# Reshaping a nanobody against a bacterial DUF5615 protein

The target was a bacterial protein containing a DUF5615 domain, and the sequence used may be just one domain of it.

Target: MLALYLDEDSMDQSLVAALRARGVDVITATEAGMLGRSDSEQLDYATGQGRMLYTFNRGDFYRLHTQYLTEGKSHRGIILAPQQRYSIGEQLRQILDLISVKTIEQMENNVEFIKG

Starting nanobody: QVQLVESGGGLVQAGGSLRLSCAASRSDVRLSVMGWYRQAPGKQRELVADIFEGGATYYADSVKGRFTIARDNAKNTAYLQMNSLKPEDTAVYYCNAQPPGGGSEDLWGQGTQVTVSS

Predicted structure:
């Protein structure tokens, strides 16, 4: 089962509650004690926990992903989503759709986009 | 504050082409990603294409091979060349951009209508 780490900007309480109600294993930056940490620290934390990172910060995390590939560093996957254009229900549905069709192996060192 | 202004939408016959432009109101602000989303009536806004500061691109499967995204970083302008247009491409196309660093809201344009007739 794919487990999630939600960064500081993506950890809306209603979204977290909805994901957990559907049985998704979620940890937030707040719960992990990662508030104020760099993008690489958060990605490394999520990776060490066996978790995919969910973020609205598409540009910075895509750059970090590319840097990891060049340096030969690993991560457990990054989900990139737009901010402020989806309701909580829409975000939930799209996250559930993605994790229902992707395997752990497919997400390893990969980036997936919330497409709509 | 930075505004995004789209242009280039319109009505075109199936098989035709259009080129969208998205200009940021300031060229002195770094944008780590620029891209387009589209929204057809009654549907959710969907990602069409992204182009990252370093030149890497992403395309939705439905447009891959037909659409090309490019950017001019000096002008903070992104372009979407849309070829072999289909009626299914009919939507309002919205420009999106992000400055580097977390915590900032995405920048969104007002949208430009693209209508592809049979």
């Amino acid at each position: 089962m794919l487990a999630l780490y939600l960064d500081e900007d993506s950890m809306d309480q209603s979204l977290v509650a909805a994901l957990r109600a559907r049985g998704v294993d979620v940890i937030t930056a707040t719960e992990a004690g990662m508030l104020g940490r760099s993008d690489s620290e958060q990605l490394d934390y999520a990776t060490g926990q066996g978790r995919m990172l969910y973020t609205f910060n598409r540009g910075d995390f895509y750059r970090l992903h590319t840097q990891y590939l060049t340096e030969g560093k690993s991560h457990r996957g990054i989900i990139l989503a737009p901010q402020q254009r989806y309701s909580i229900g829409e975000q939930l549905r799209q996250i559930l759709d993605l994790i229902s069709v992707k395997t752990i192996e497919q997400m390893e060192n990969n980036v997936e986009f919330i497409k709509g | 504050q930075v505004q995004l202004v789209e242009s280039g939408g319109g009505l075109v016959q199936a098989g035709g082409s259009l080129r969208l432009s998205c200009a940021a109101s300031r060229s002195d602000v770094r944008l780590s990603v620029m891209g387009w989303y589209r929204q057809a009536p009654g549907k959710q806004r969907e990602l069409v294409a992204d182009i990252f500061e370093g030149g890497a691109t992403y395309y939705a499967d439905s447009v891959k091979g037909r659409f090309t995204i490019a950017r001019d970083n000096a002008k903070n302008t992104a372009y979407l060349q849309m070829n072999s247009l289909k009626p299914e491409d009919t939507a309002v196309y919205y420009c999106n951009a992000q400055p580097p660093g977390g915590g900032s809201e995405d920048l969104w344009g007002q949208g430009t209508q693209v209508t592809v007739s049979s």

The target's site included a helical stretch (Arg58, Gly59, Asp60, Tyr62 and Arg63), the strand residues Leu80 and Phe113, and loop residues such as Asp9, Gln83 and Lys115. Numbering runs sequentially along each chain, not by an antibody scheme.

All structures and outcomes here came from a prediction model, and real binding may differ. Each variant was built on the running best, initially the starting nanobody, and compared with it.

## 1. Asp106→Asn

Asp106→Asn, in the binder's CDR3, had an essentially neutral influence on predicted binding. Asp106 had formed a salt bridge with the target's Arg58, whereas the uncharged Asn hydrogen-bonded to and rested against the target's Gln83. The new contact may have offset the old one. The running best stayed unchanged.

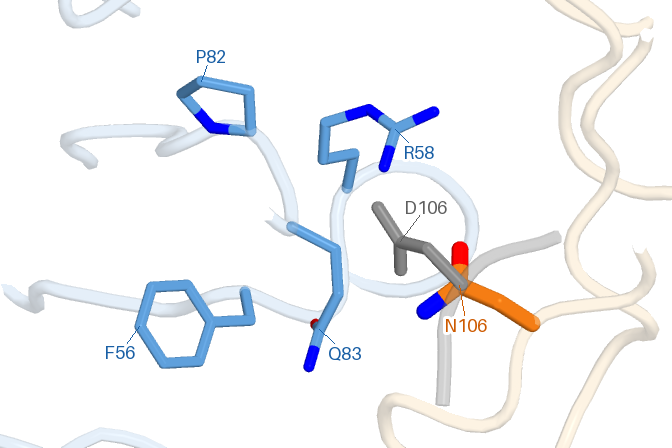
Asp106→Asn with target Phe56, Arg58, Pro82 and Gln83, showing the old side chain in gray, the new one in orange and target residues in blue. The close-ups each come from a single predicted structure, whose polar contacts are dashed; some don't hold up in repeat predictions, and the text doesn't count them.

## 2. Ala56→Gly

With Ala56→Gly in CDR2, the complex was predicted to be tighter than with the running best. Ala56 had leaned on the target's Tyr62, which Gly only grazed, and the binder's Tyr58 lost its hydrogen bond to the target's Lys115. Those losses do not explain a gain, but removing the methyl group may have relieved crowding or freed the backbone. This variant became the running best.

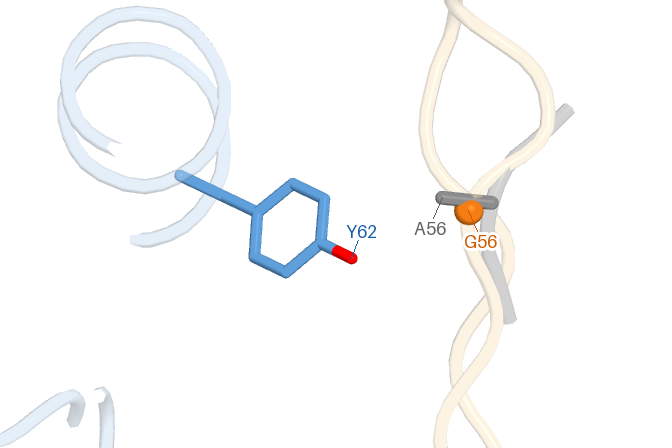
Ala56→Gly beside the target's Tyr62.

## 3. Phe52→Leu

Owing to Phe52→Leu in CDR2, the modelled complex weakened sharply. Phe52 had nestled against the target's Gly59, Tyr62 and Phe113, but the Leu variant could not be placed reliably on the target. A broad, flat ring probably suits this aromatic patch better than a branched side chain does. The swap was dropped.

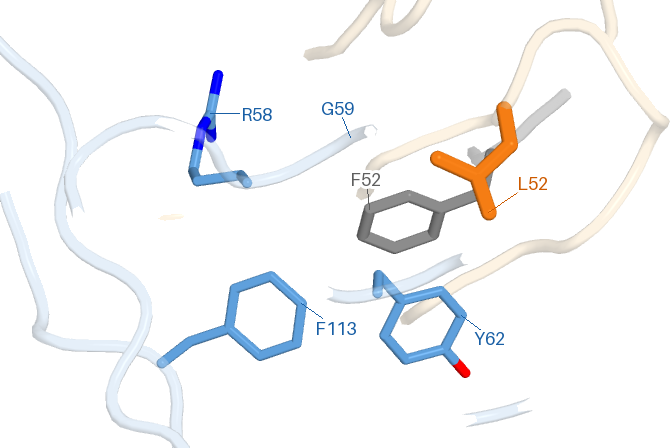
Phe52→Leu with the target's Arg58, Gly59, Tyr62 and Phe113.

## 4. Thr57→Asn, Gly102→Ser and Asp106→Glu

The variant with Thr57→Asn in CDR2 plus Gly102→Ser and Asp106→Glu in CDR3 was a worse predicted binder than the running best. The binder's positions 57 and 102 made little contact before or after. Glu106 kept the salt bridge to the target's Arg58 but lacked the hydrogen bond that Asp made to the target's Gln83 backbone in the running best. The binder's Leu47 also stopped packing against the target's Phe113 and Lys115. No single swap could be blamed, and none was kept.

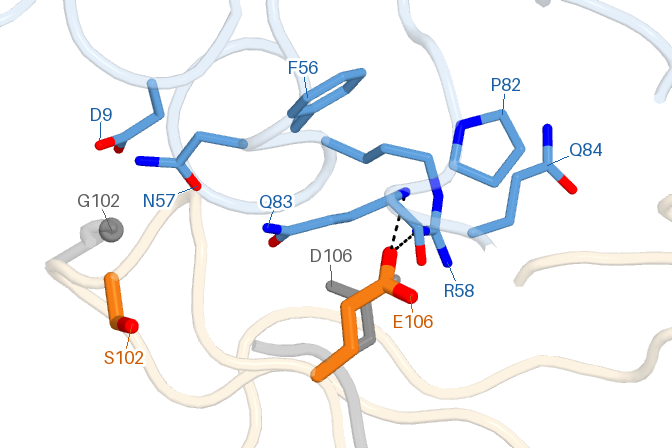
Asp106→Glu and Gly102→Ser, with target residues including Asp9, Asn57, Arg58 and Gln83.

## 5. Ser32→His, Gly102→Arg and Ser104→Pro

The binder was changed by Ser32→His in CDR1, with Gly102→Arg and Ser104→Pro in CDR3. What followed was an impairment of predicted binding. His32 stayed against the target's Gly59 and added a hydrogen bond to its Asp60, while Arg102 reached a new salt bridge with the target's Asp39. Pro104 lost Ser's light touch on the target's Gln83.

Replacing a flexible Gly and adding a rigid Pro may have cost the loop more than the new bonds repaid. The variant was set aside.

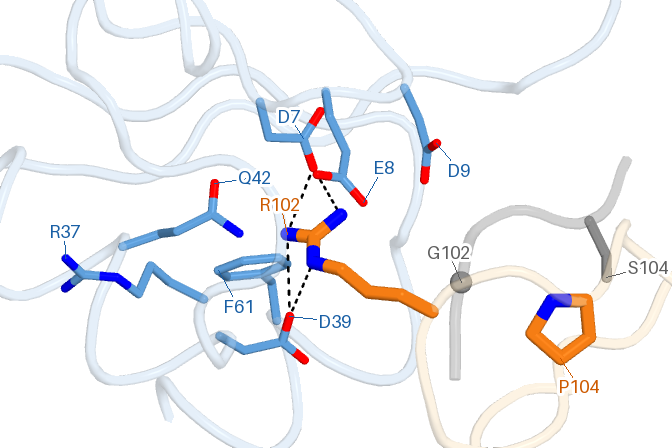
Gly102→Arg and Ser104→Pro, with target residues including Glu8, Asp9 and Asp39.

## 6. Phe52→Met, Tyr58→Val and Asp106→Leu

When Phe52→Met and Tyr58→Val in CDR2 were combined with Asp106→Leu in CDR3, predicted binding was far poorer. Met52 still met the target's Tyr62 and Phe113 but traded its Gly59 for Arg58. Val58, like Tyr before it, lay against the target's Phe113. Leu106 could make neither Asp's salt bridge nor its hydrogen bond. Losing the aromatic rings plausibly contributed, though the effects could not be separated. Nothing was carried forward.

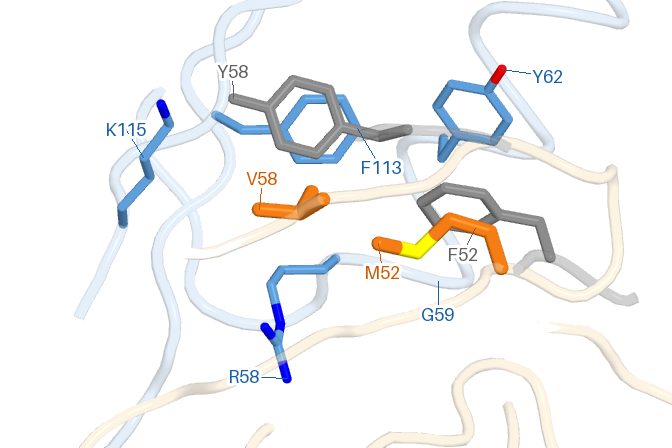
Phe52→Met and Tyr58→Val, with target residues including Gly59, Tyr62 and Phe113.

## 7. Phe52→Leu, Gly103→Asn and Ser104→Ile

Phe52→Leu in CDR2, together with Gly103→Asn and Ser104→Ile in CDR3, strongly disfavored binding in the model. In the running best, Gly103's backbone hydrogen-bonded to the target's Asp9, and Ser104 brushed the target's Gln83. The variant gave no trustworthy arrangement to compare. Leu52 alone had done the same, so this rejected variant revealed little about the CDR3 swaps.

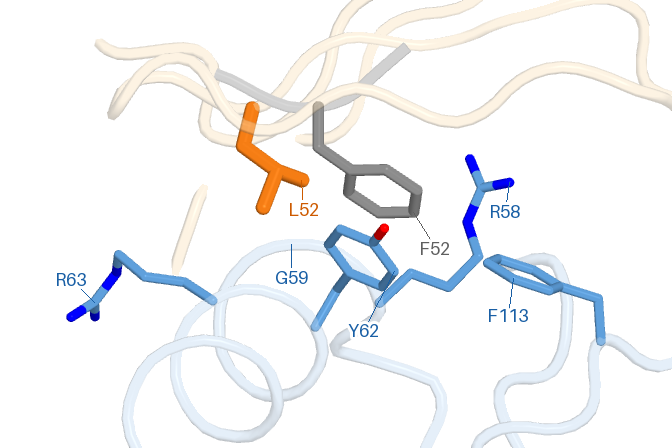
Phe52→Leu, with target residues including Gly59, Tyr62, Arg63 and Phe113.

## 8. Pro100→Ala

The complex bearing Pro100→Ala in CDR3 was predicted to be much like that of the running best. Both residues only skimmed the target's Asp60, and elsewhere some contacts formed as others broke. The proline ring seemed dispensable here, but the swap was not adopted in this round.

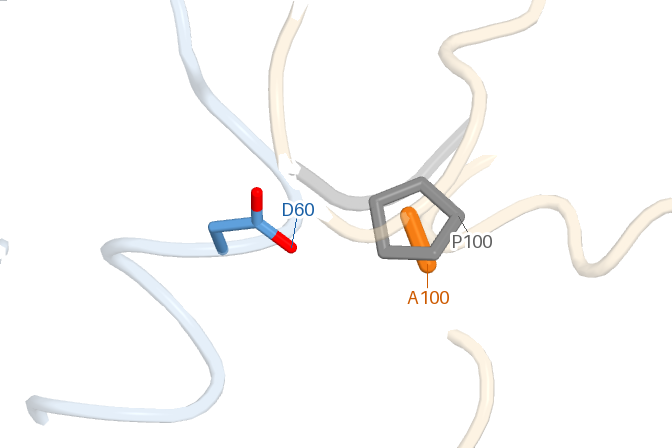
Pro100→Ala near the target's Asp60.

## 9. Tyr58→Asn

Owing to Tyr58→Asn in the binder's CDR2, the predicted complex weakened. Asn still sat against the target's Phe113, but the binder's Leu47 no longer did. A small polar amide probably covers that hydrophobic ring less well than an aromatic side chain. The binder kept Tyr58.

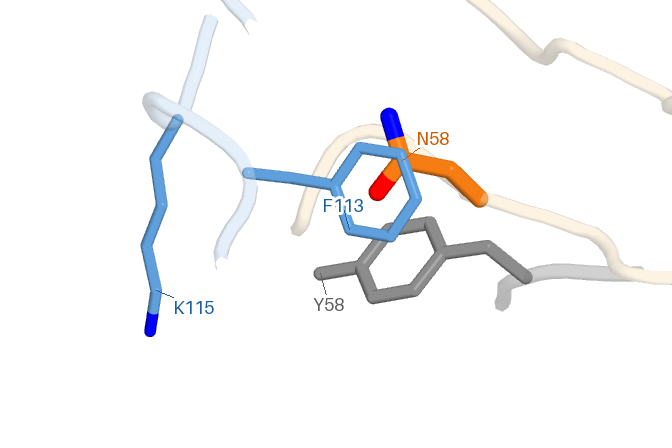
Tyr58→Asn with the target's Phe113 and Lys115.

## 10. Asn96→Met

The Asn96→Met variant, altered in CDR3, was expected to bind worse than the running best. Asn96 had hydrogen-bonded to the target's Arg58, which Met hardly reached. The binder's Leu47 also lost its hold on the target's Phe113 and Lys115. A longer, nonpolar side chain may fit poorly beside the charged arginine, and Asn96 stayed.

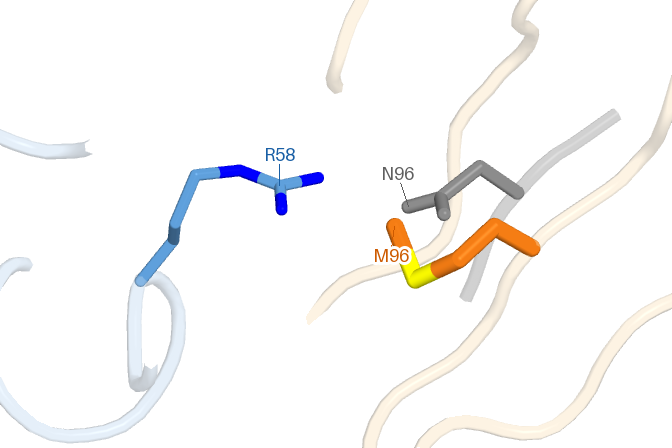
Asn96→Met beside the target's Arg58.

## 11. Thr57→Ile

The binder was changed by Thr57→Ile in CDR2, with little net effect on predicted binding. Either side chain made only glancing contact with the target's Tyr62, so the added hydrophobic surface apparently had little to rest on. The running best was retained.

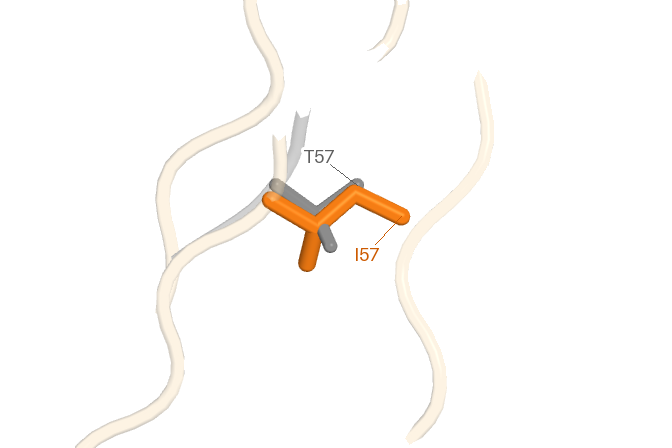
Thr57→Ile, with no target residue close enough to be drawn.

## 12. Val33→Leu, Pro100→Ala and Asp106→Glu

With Val33→Leu in CDR1 plus Pro100→Ala and Asp106→Glu in CDR3, binding was predicted to be better. Val33 had rested on the target's Gly59, whereas the longer Leu lay against its Arg58. Ala100 remained peripheral, and Glu106 gave up Asp's bonds to the target's Arg58 and Gln83.

Elsewhere, the binder's Tyr37 gained a hydrogen bond to the target's Arg58, Phe52 packed against that same arginine, and the binder's Asp61 paired with the target's Lys115. Pro100→Ala had been neutral alone, and Leu33 was a plausible contributor but was never isolated. All three swaps entered the new running best.

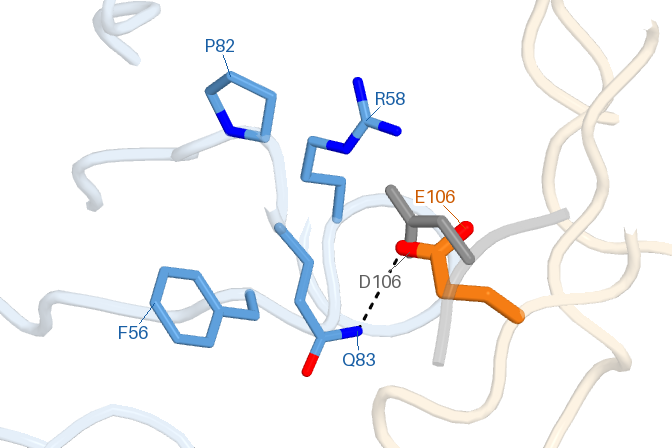
Asp106→Glu with the target's Phe56, Arg58, Pro82 and Gln83.

## 13. Gly56→Tyr, Pro99→Gly and Ala100→Ser

Gly56→Tyr in CDR2, with Pro99→Gly and Ala100→Ser in CDR3, heavily disfavored predicted binding. Gly56 had sat just within reach of the target's Tyr62, and the CDR3 pair at the edge of its Asp60. The model found no dependable placement for the variant. Crowding at binder position 56 would fit the earlier preference for Gly over Ala, but a floppier CDR3 could also be responsible. The swaps were discarded.

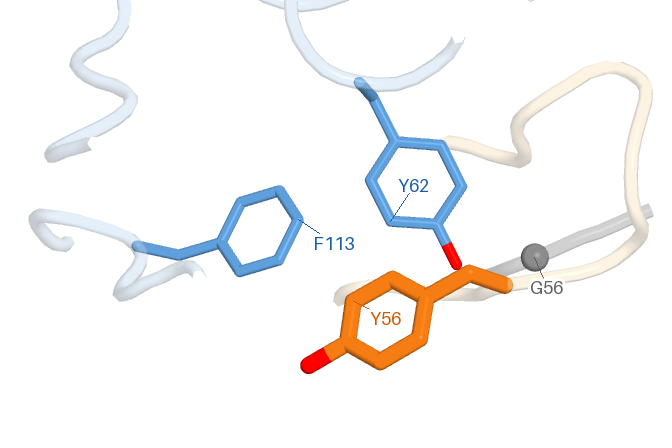
Gly56→Tyr with the target's Tyr62 and Phe113.

## 14. Ser32→Arg

The complex bearing Ser32→Arg in CDR1 was predicted to be looser than with the running best. Ser had simply rested on the target's Gly59. Arg kept that contact and added a salt bridge to the target's Asp60, but also pressed its positive charge close to the target's Arg63. Repulsion or sheer bulk may have outweighed the new bond, so Ser32 remained.

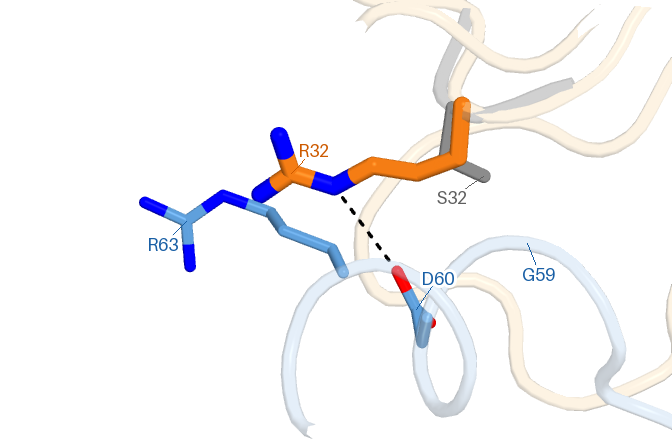
Ser32→Arg with the target's Gly59, Asp60 and Arg63.

## 15. Arg30→Ser, Ser32→Leu and Asn96→Arg

Owing to Arg30→Ser and Ser32→Leu in CDR1, plus Asn96→Arg in CDR3, the modelled complex weakened greatly. Ser30 replaced a like-charge encounter with the target's Arg63 by a hydrogen bond, and Leu32 spread from the target's Gly59 onto its Asp60 and Arg63. Asn96 only grazed the target's Arg58 by this stage, and Arg96 found no stable partner.

The binder's Gln98 also lost its hydrogen bonds to the backbone of the target's Phe56 and Arg58. The larger side chains may have displaced CDR3, and the variant was abandoned.

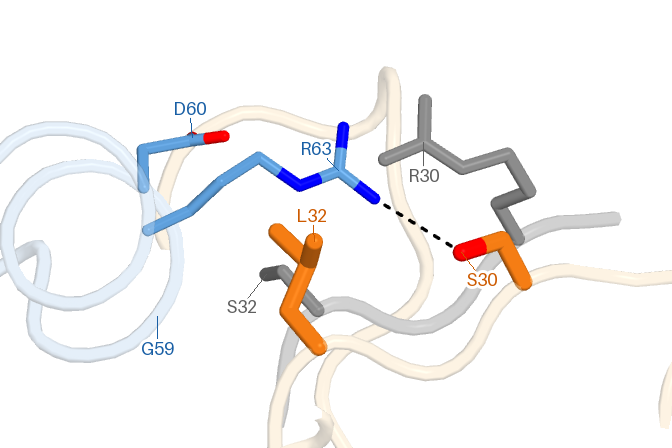
Ser32→Leu and Arg30→Ser with the target's Gly59, Asp60 and Arg63.

## 16. Leu33→Asp, Asp50→Ser and Gly103→Leu

The variant with Leu33→Asp in CDR1, Asp50→Ser in CDR2 and Gly103→Leu in CDR3 was a far worse predicted binder. Asp33 exchanged Leu's packing on the target's Arg58 for a salt bridge, while Ser50 surrendered its own bridge to that arginine and touched the target's Phe113. Leu103 lost Gly's faint contacts, and CDR3 lost hydrogen bonds to the target's Asp9 and Asp60. The relocated charge, the altered loop or both may have been at fault. None of these swaps was kept.

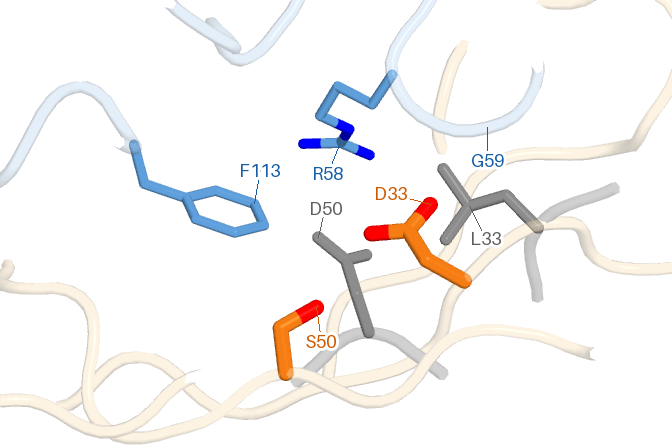
Leu33→Asp and Asp50→Ser with the target's Arg58, Gly59 and Phe113.

## The best design

Variant 12 was best overall, carrying Val33→Leu, Ala56→Gly, Pro100→Ala and Asp106→Glu. It was predicted to bind far better than the starting nanobody, with a confidently modelled interface.

Final nanobody: QVQLVESGGGLVQAGGSLRLSCAASRSDVRLSLMGWYRQAPGKQRELVADIFEGGGTYYADSVKGRFTIARDNAKNTAYLQMNSLKPEDTAVYYCNAQPAGGGSEELWGQGTQVTVSS

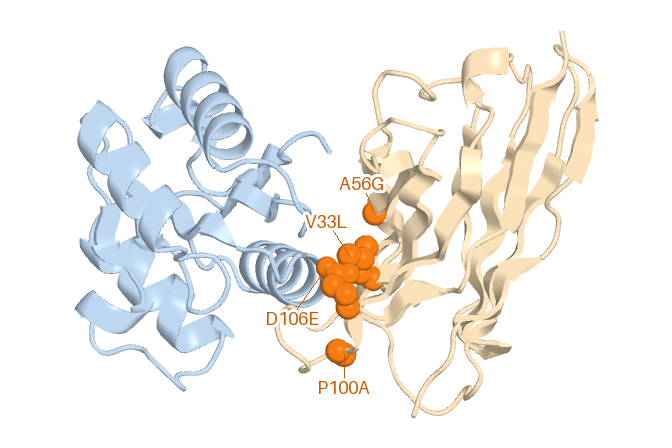
The whole final complex, with the target in pale blue, the binder in pale orange and the side chains that differ from the start as orange spheres.

## What this target wants

The predictions favored aromatic side chains at binder positions 52 and 58, with Phe covering the target's Gly59, Tyr62 and Phe113, and Tyr lying against Phe113. They also favored a design that surrounded the target's Arg58 with packing from Leu33 and Phe52, a salt bridge from Asp50 and a hydrogen bond from Tyr37.

Polar contacts completed the modelled interface, though their separate contributions were not tested. The binder's Gln98 gripped the target's backbone at Phe56, Arg58 and Gly59. Its Gly101 and Ser104 hydrogen-bonded to the target's Asp60 and Asp9, respectively, while its Glu53 and Asp61 paired with the target's Arg63 and Lys115.

On the binder, the predictions favored staying small with Ser32 and Gly56, and keeping the compact, polar Asn96. They tolerated modest changes at positions 57, 100 and 106. They argued against removing the CDR2 rings or placing a positive charge at position 32 and, less certainly, against replacing CDR3's glycines. An extra salt bridge was no guarantee of tighter predicted binding.